# Shaping a nanobody against CcmA

The target is CcmA, a cell shape determination protein from Alphaproteobacteria: MAEDKISILLSDVSIEGDLVEKDKIIVDAKISGDIKADDIEAHSNSSITGNITSKNAALGGKLKGNVNSDKIKIQKTAEIEGVLSQKTLAIEEGAKLKIKTETIK

Our starting binder is this nanobody: QVQLQESGGGLVQPGGSLRLSCAASGFEIRDSGVSWVRQAPGEGREWVSSIGRKDSRTYYADSVKGRFTIARDNVKNTLYLLMDSLKSDDTAVYYCARHSGLTLLASWGQGTQVTVSS

The site centers on a target strand carrying Ile6, Ser7, Ile8 and Leu9. In the binder's CDR3 loop, Thr103 and Leu105 form backbone hydrogen bonds with target Ile8 and Ile6, respectively, while CDR2 Tyr59 rests on target Leu10. From the framework, Arg45 and Trp108 meet target Ile6, Trp47 covers a patch including target Ile8, Leu10 and Ile26, and Asp62 hydrogen-bonds to target Ser44.

Every structure and binding change here comes from computation, and none has been measured. Mutations are always in the binder, and we compare each candidate with the parent sequence, the best design so far. Numbering runs sequentially along each chain rather than following an antibody scheme.

## 1. S35M + Y59S

With S35M + Y59S, predicted binding is greatly reduced. In the parent sequence, CDR1 Ser35 grazes target Ile8 and Tyr59 lies against target Leu10. The candidate cannot be placed reliably, so crowding by methionine and loss of the aromatic ring are only possible explanations.

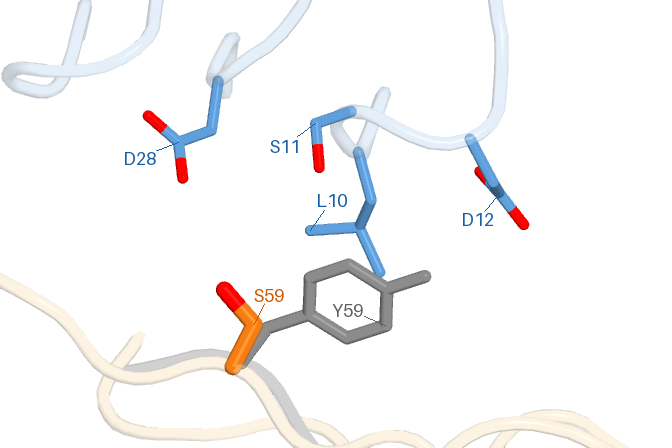
Y59S is overlaid on the parent's pose near target Leu10 and Asp12, with the old side chain gray, the new one orange and target residues blue. Only one of the repeated predictions is pictured each time, with dashes for its possible hydrogen bonds; the discussion ignores those that don't recur across predictions.

## 2. Y59S + T103G

Y59S + T103G is computed to be strongly unfavorable. The ring over target Leu10 goes again, along with the threonine side chain beside target Leu9, and no dependable complex emerges. Glycine may loosen the backbone pairing, but we cannot separate the mutations.

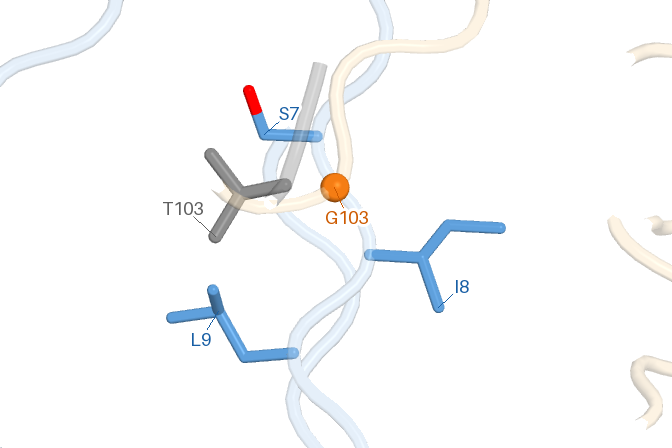
T103G is shown beside target Ser7, Ile8 and Leu9.

## 3. S50R + L104K

S50R + L104K sharply reduces predicted binding. CDR2 Ser50 originally brushes target Ile8 and Leu10, and CDR3 Leu104 skims target Ile6, Ser7 and Glu21. The new arrangement is uncertain, though a bulky, charged arginine might fit poorly over that hydrophobic pair.

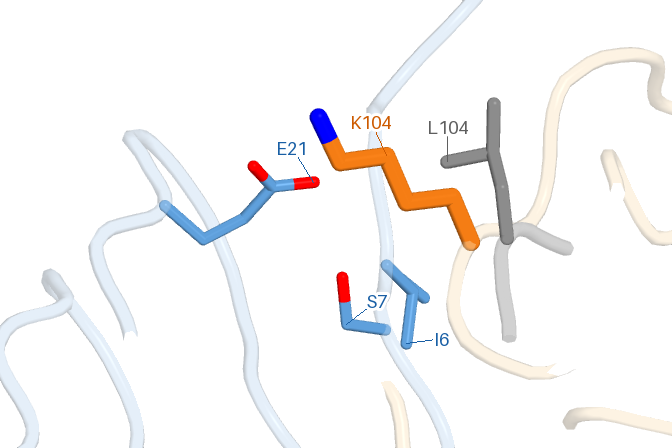
L104K appears with target Ile6, Ser7 and Glu21.

## 4. S35N + L102N

For S35N + L102N, the computed effect is highly unfavorable. Ser35 and CDR3 Leu102 both lie at the fringe of target Ile8. Polar amides may suit that neighborhood badly, but we have no trustworthy structure to check.

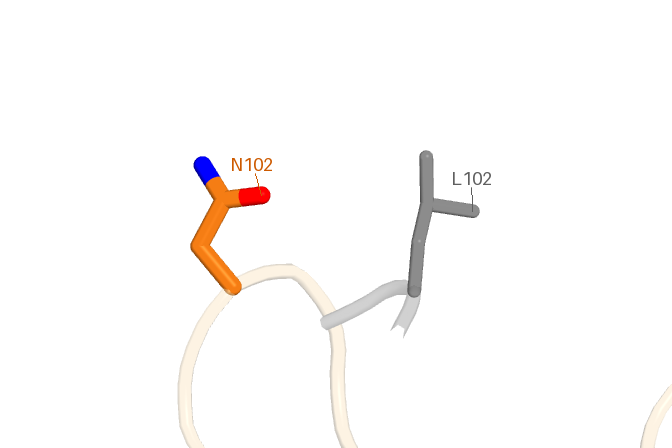
L102N is overlaid on the parent's pose, with no target residue near enough to draw.

## 5. H99L

H99L alone leaves predicted binding much reduced. His99, in CDR3, makes only glancing contact with target Ile8 and Leu10, and the candidate finds no convincing placement. Such light contacts do not explain so large a loss.

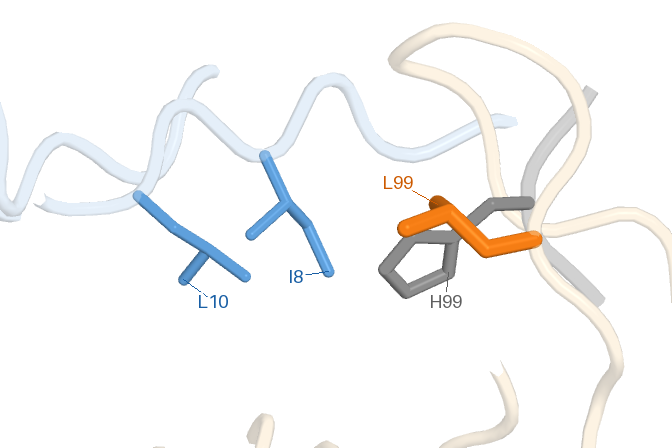
H99L is shown near target Ile8 and Leu10.

## 6. L104M + L105F

Predicted binding is heavily reduced by L104M + L105F. Leu104 is peripheral, whereas Leu105 nestles against target Ile6 and Ile8. Both replacements are hydrophobic, so shape may be the difficulty, although the candidate's geometry remains unresolved.

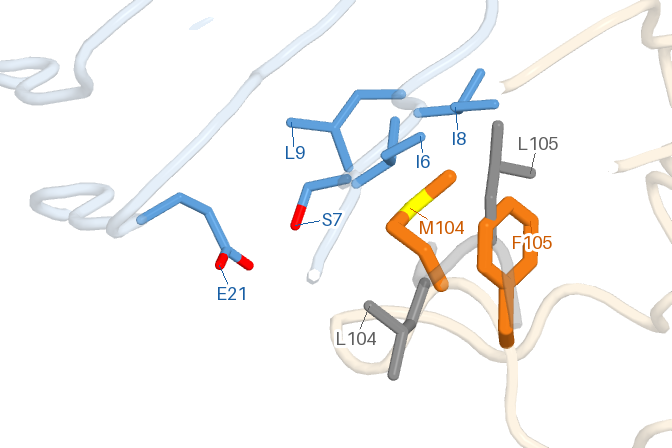
L104M + L105F appears alongside target Ile6 through Leu9 and Glu21.

## 7. H99W + T103I

H99W + T103I is computed to be unfavorable. It introduces a larger ring near target Ile8 and Leu10 and replaces the threonine against target Leu9 with a bigger, nonpolar residue. Without a reliable complex, neither change can take the blame.

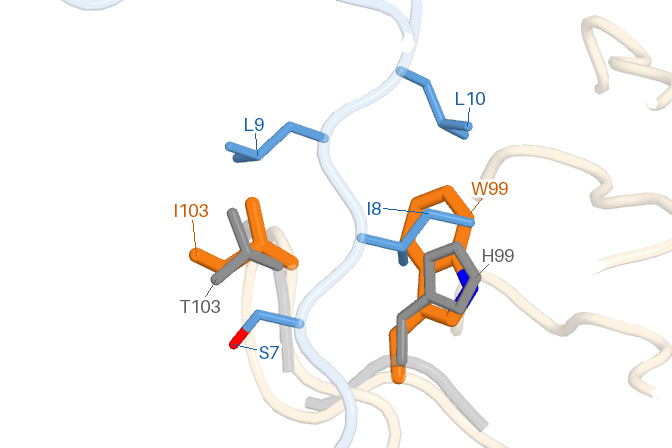
H99W + T103I is drawn with target Ser7 through Leu10.

## 8. L104I + L105I

With L104I + L105I, predicted binding is reduced. These leucines sit by target Ile6, and isoleucine moves their branch points closer to the backbone. That could disturb the fit, but the new contacts cannot be established.

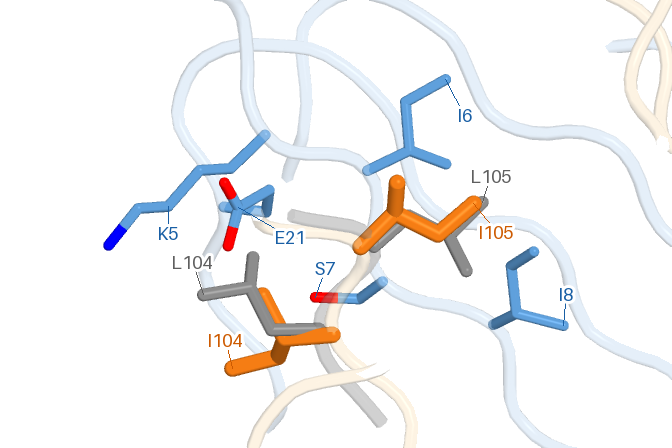
L104I + L105I is shown with target Lys5 through Ile8 and Glu21.

## 9. L105G

The computed effect of L105G is unfavorable. Position 105 loses its backbone bond to target Ile6 and its packing against Ile6 and Ile8. The binder shifts: Leu102 takes over Thr103's contacts, Arg57 hydrogen-bonds to target Ser11, and Trp108 leaves target Ile6. This suggests that leucine helps hold CDR3 in register.

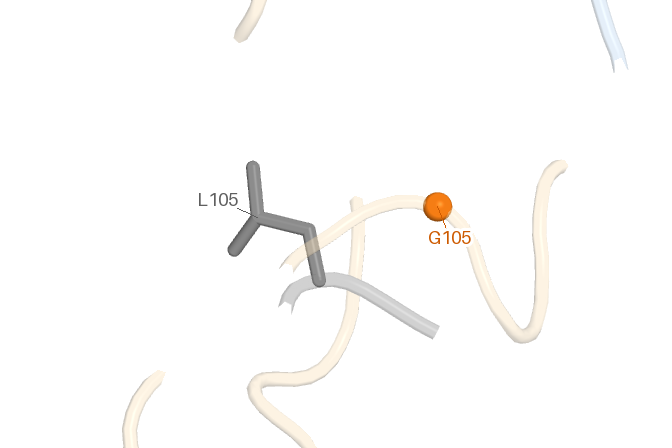
L105G is shown with the parent overlaid on the new pose and no target residue within drawing range.

## 10. G52K + L104R

With G52K + L104R, predicted binding is improved, and this candidate replaces the start as the parent sequence. CDR2 Gly52 has no lasting contact, but Lys52 lies against target Leu10 and forms a salt bridge with Asp12. Arg104 turns a marginal contact into a salt bridge with target Glu21, also leaning on target Lys5 despite their like charges. Thr103 gains a hydrogen bond to target Ser7. Charge pairing plausibly drives the gain, though neither mutation is tested alone.

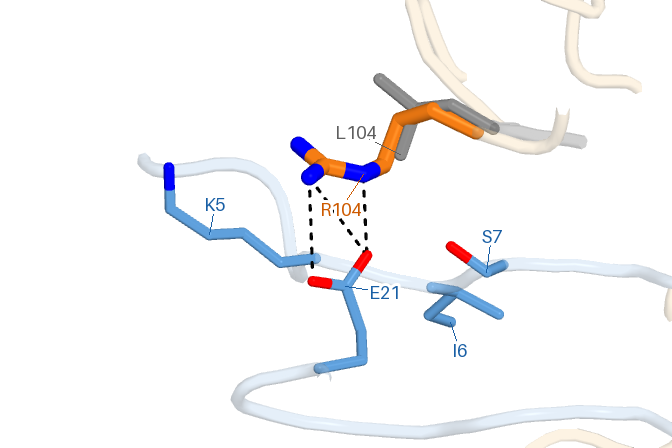
L104R appears among target Lys5, Ile6, Ser7 and Glu21.

## 11. L105P + A106D

L105P + A106D is computed to be very unfavorable. Proline lacks the backbone NH that leucine can offer target Ile6, while aspartate brings negative charge to a CDR3 position grazing target Glu3. Either could matter, as the candidate has no credible placement.

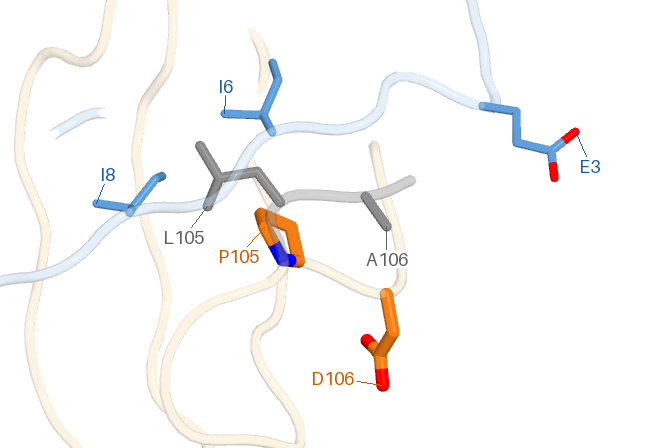
L105P + A106D is drawn with target Glu3, Ile6 and Ile8.

## 12. K52V + Y59I

Predicted binding is greatly reduced with K52V + Y59I. Val52 touches target Asp12 but cannot form the salt bridge, and Ile59 keeps target Leu10 while losing Asp12. Thr103's bond to target Ser7 and Arg104's packing against target Glu21 also disappear. Weaker engagement of Asp12 probably contributes.

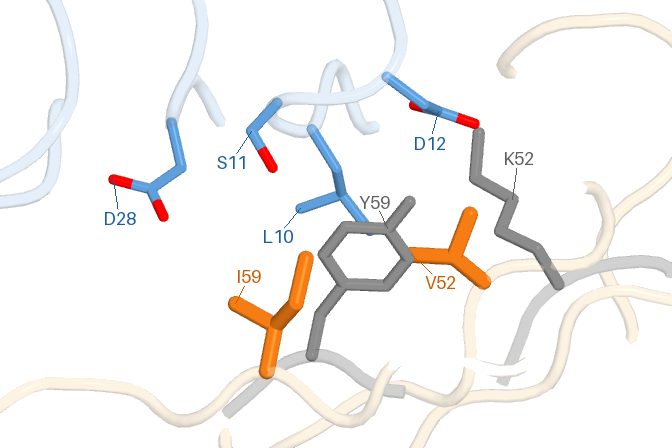
K52V + Y59I appears near target Leu10, Ser11, Asp12 and Asp28.

## 13. S100R + T103V

S100R + T103V leaves predicted binding essentially unchanged. CDR3 position 100 makes no persistent contact before or after. Val103 trades the hydrogen bond to target Ser7 for packing, while retaining the backbone bond to target Ile8 and contact with Leu9.

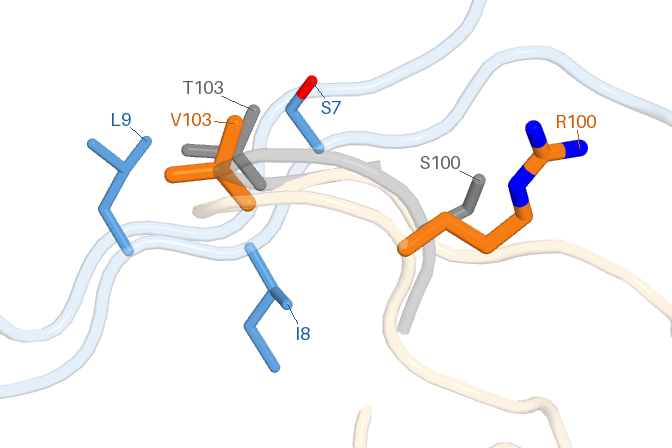
S100R + T103V is shown with target Ser7, Ile8 and Leu9.

## 14. T103V

With T103V alone, predicted binding is again about the same, so the parent sequence stays. Valine resembles threonine in shape and preserves the contacts with target Ile8 and Leu9. The hydroxyl's bond to target Ser7 is lost and appears dispensable.

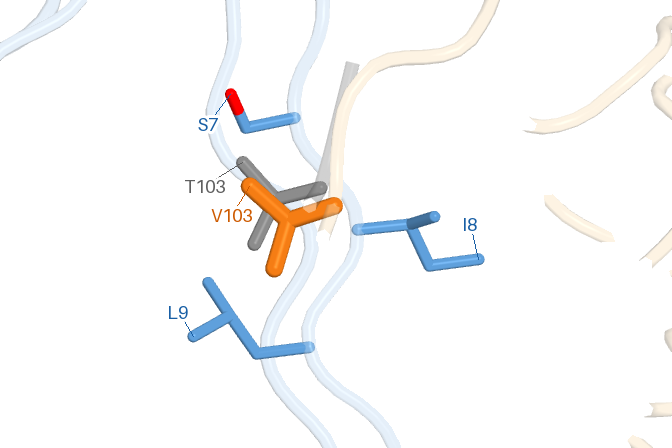
T103V sits beside target Ser7, Ile8 and Leu9.

## 15. T103Y

T103Y is computed to be favorable and joins the parent sequence. Tyrosine also gives up the bond to target Ser7 and keeps the contacts with Ile8 and Leu9, but it additionally reaches target Ile15. Its broad ring may cover hydrophobic surface that threonine and valine cannot.

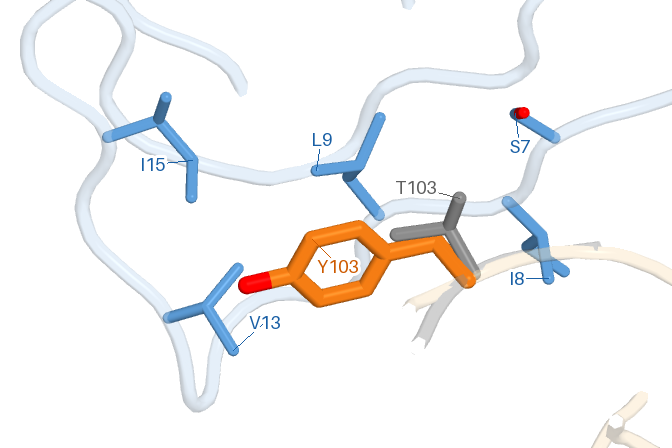
T103Y is drawn with target Ser7, Ile8, Leu9, Val13 and Ile15.

## 16. S35Y + L105E

S35Y + L105E severely reduces predicted binding. Both original residues border target Ile8, Ser35 lightly and Leu105 closely. Added bulk or a buried charge could be costly there, but the resulting complex is too uncertain to tell.

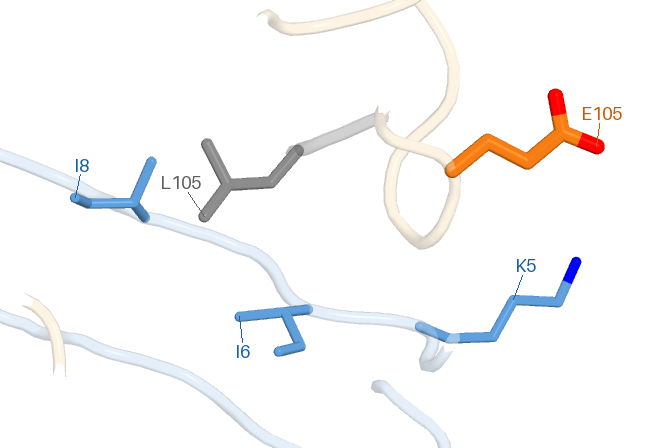
L105E is overlaid on the parent's pose near target Lys5, Ile6 and Ile8.

## 17. L105P

On its own, L105P is computed to be strongly unfavorable. Proline still contacts target Ile8, as His99 now does, but the backbone bond to target Ile6 is gone. Trp47 also loses its hydrogen bond to target Glu41. Hydrophobic contact apparently cannot compensate for disrupted backbone pairing.

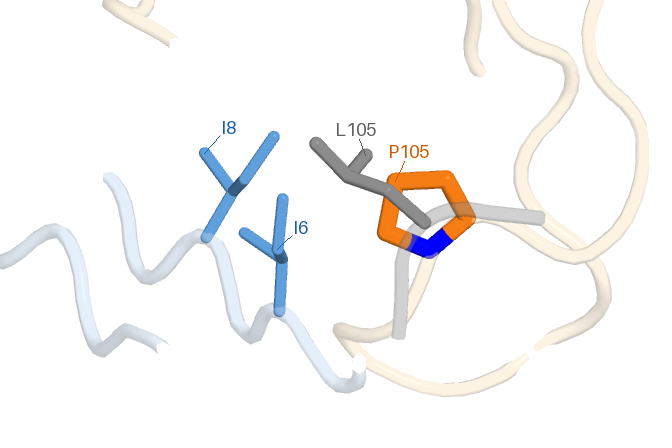
L105P is shown against target Ile6 and Ile8.

## 18. G33T + H99L

Predicted binding is improved by G33T + H99L, and both enter the parent sequence. Neither position has a stable contact beforehand; now CDR1 Thr33 brushes target Leu10 and Leu99 grazes target Ile8. Elsewhere, Arg45, Ser50 and Arg104 gain packing against target Met1, Leu10 and Lys5, respectively, hinting at an indirect benefit. Recall that H99L alone is strongly unfavorable in the starting design: Thr33, the intervening mutations, or both may account for the difference.

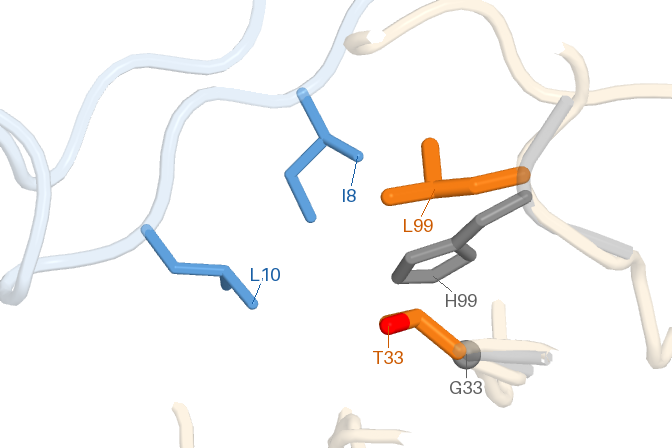
G33T + H99L appears with target Ile8 and Leu10.

## 19. R57K + A106D

R57K + A106D reduces predicted binding and is not kept. Neither CDR2 position 57 nor CDR3 position 106 holds a target contact before or after. Arg104 loses its packing against target Lys5, but the contacts offer no clear explanation.

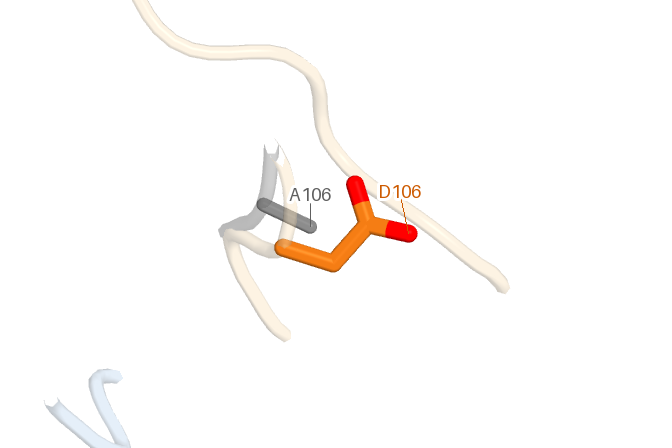
A106D is shown with no target residue close enough to draw.

## The resulting design and its lessons

The best design is candidate 18, carrying G33T + G52K + H99L + T103Y + L104R: QVQLQESGGGLVQPGGSLRLSCAASGFEIRDSTVSWVRQAPGEGREWVSSIKRKDSRTYYADSVKGRFTIARDNVKNTLYLLMDSLKSDDTAVYYCARLSGLYRLASWGQGTQVTVSS

Its predicted binding is greatly improved over the start, with moderate confidence in the modelled interface.

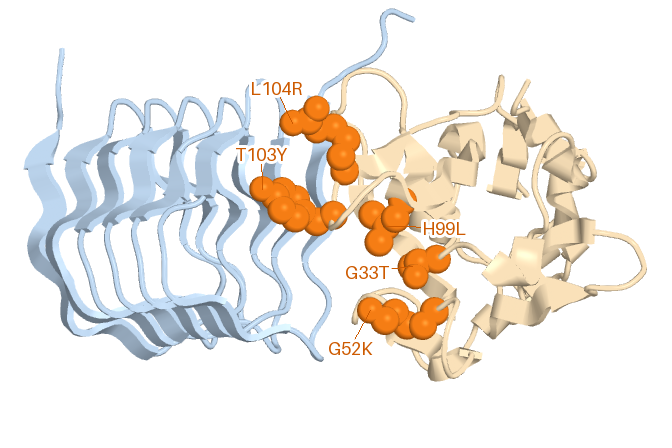
The whole complex shows the target in pale blue and the binder in pale orange, with side chains that differ from the start as orange spheres.

So what does CcmA want from a binder? The predictions favor a CDR3 backbone that pairs with target Ile8 and Ile6 through positions 103 and 105. Tyrosine does best among the residues tried at 103, where it lies against target Leu9. Leucine is preferred at 105: every candidate replacing it fares worse, including glycine and proline tested alone.

Around that pairing, the favored design keeps Trp47, Tyr59 and Trp108 on the target's hydrophobic surface, with Arg45 and Asp62 hydrogen-bonding to target Lys24 and Ser44. Long, positive side chains at 52 and 104, favored as a pair, reach target Asp12 and Glu21. Thr33 and Leu99 are likewise supported only together, in the later parent sequence.

The predictions argue against breaking the backbone pairing and, more tentatively because the evidence comes from paired mutations, against removing the ring at 59, enlarging Ser35 or Ser50, or placing aspartate at 106.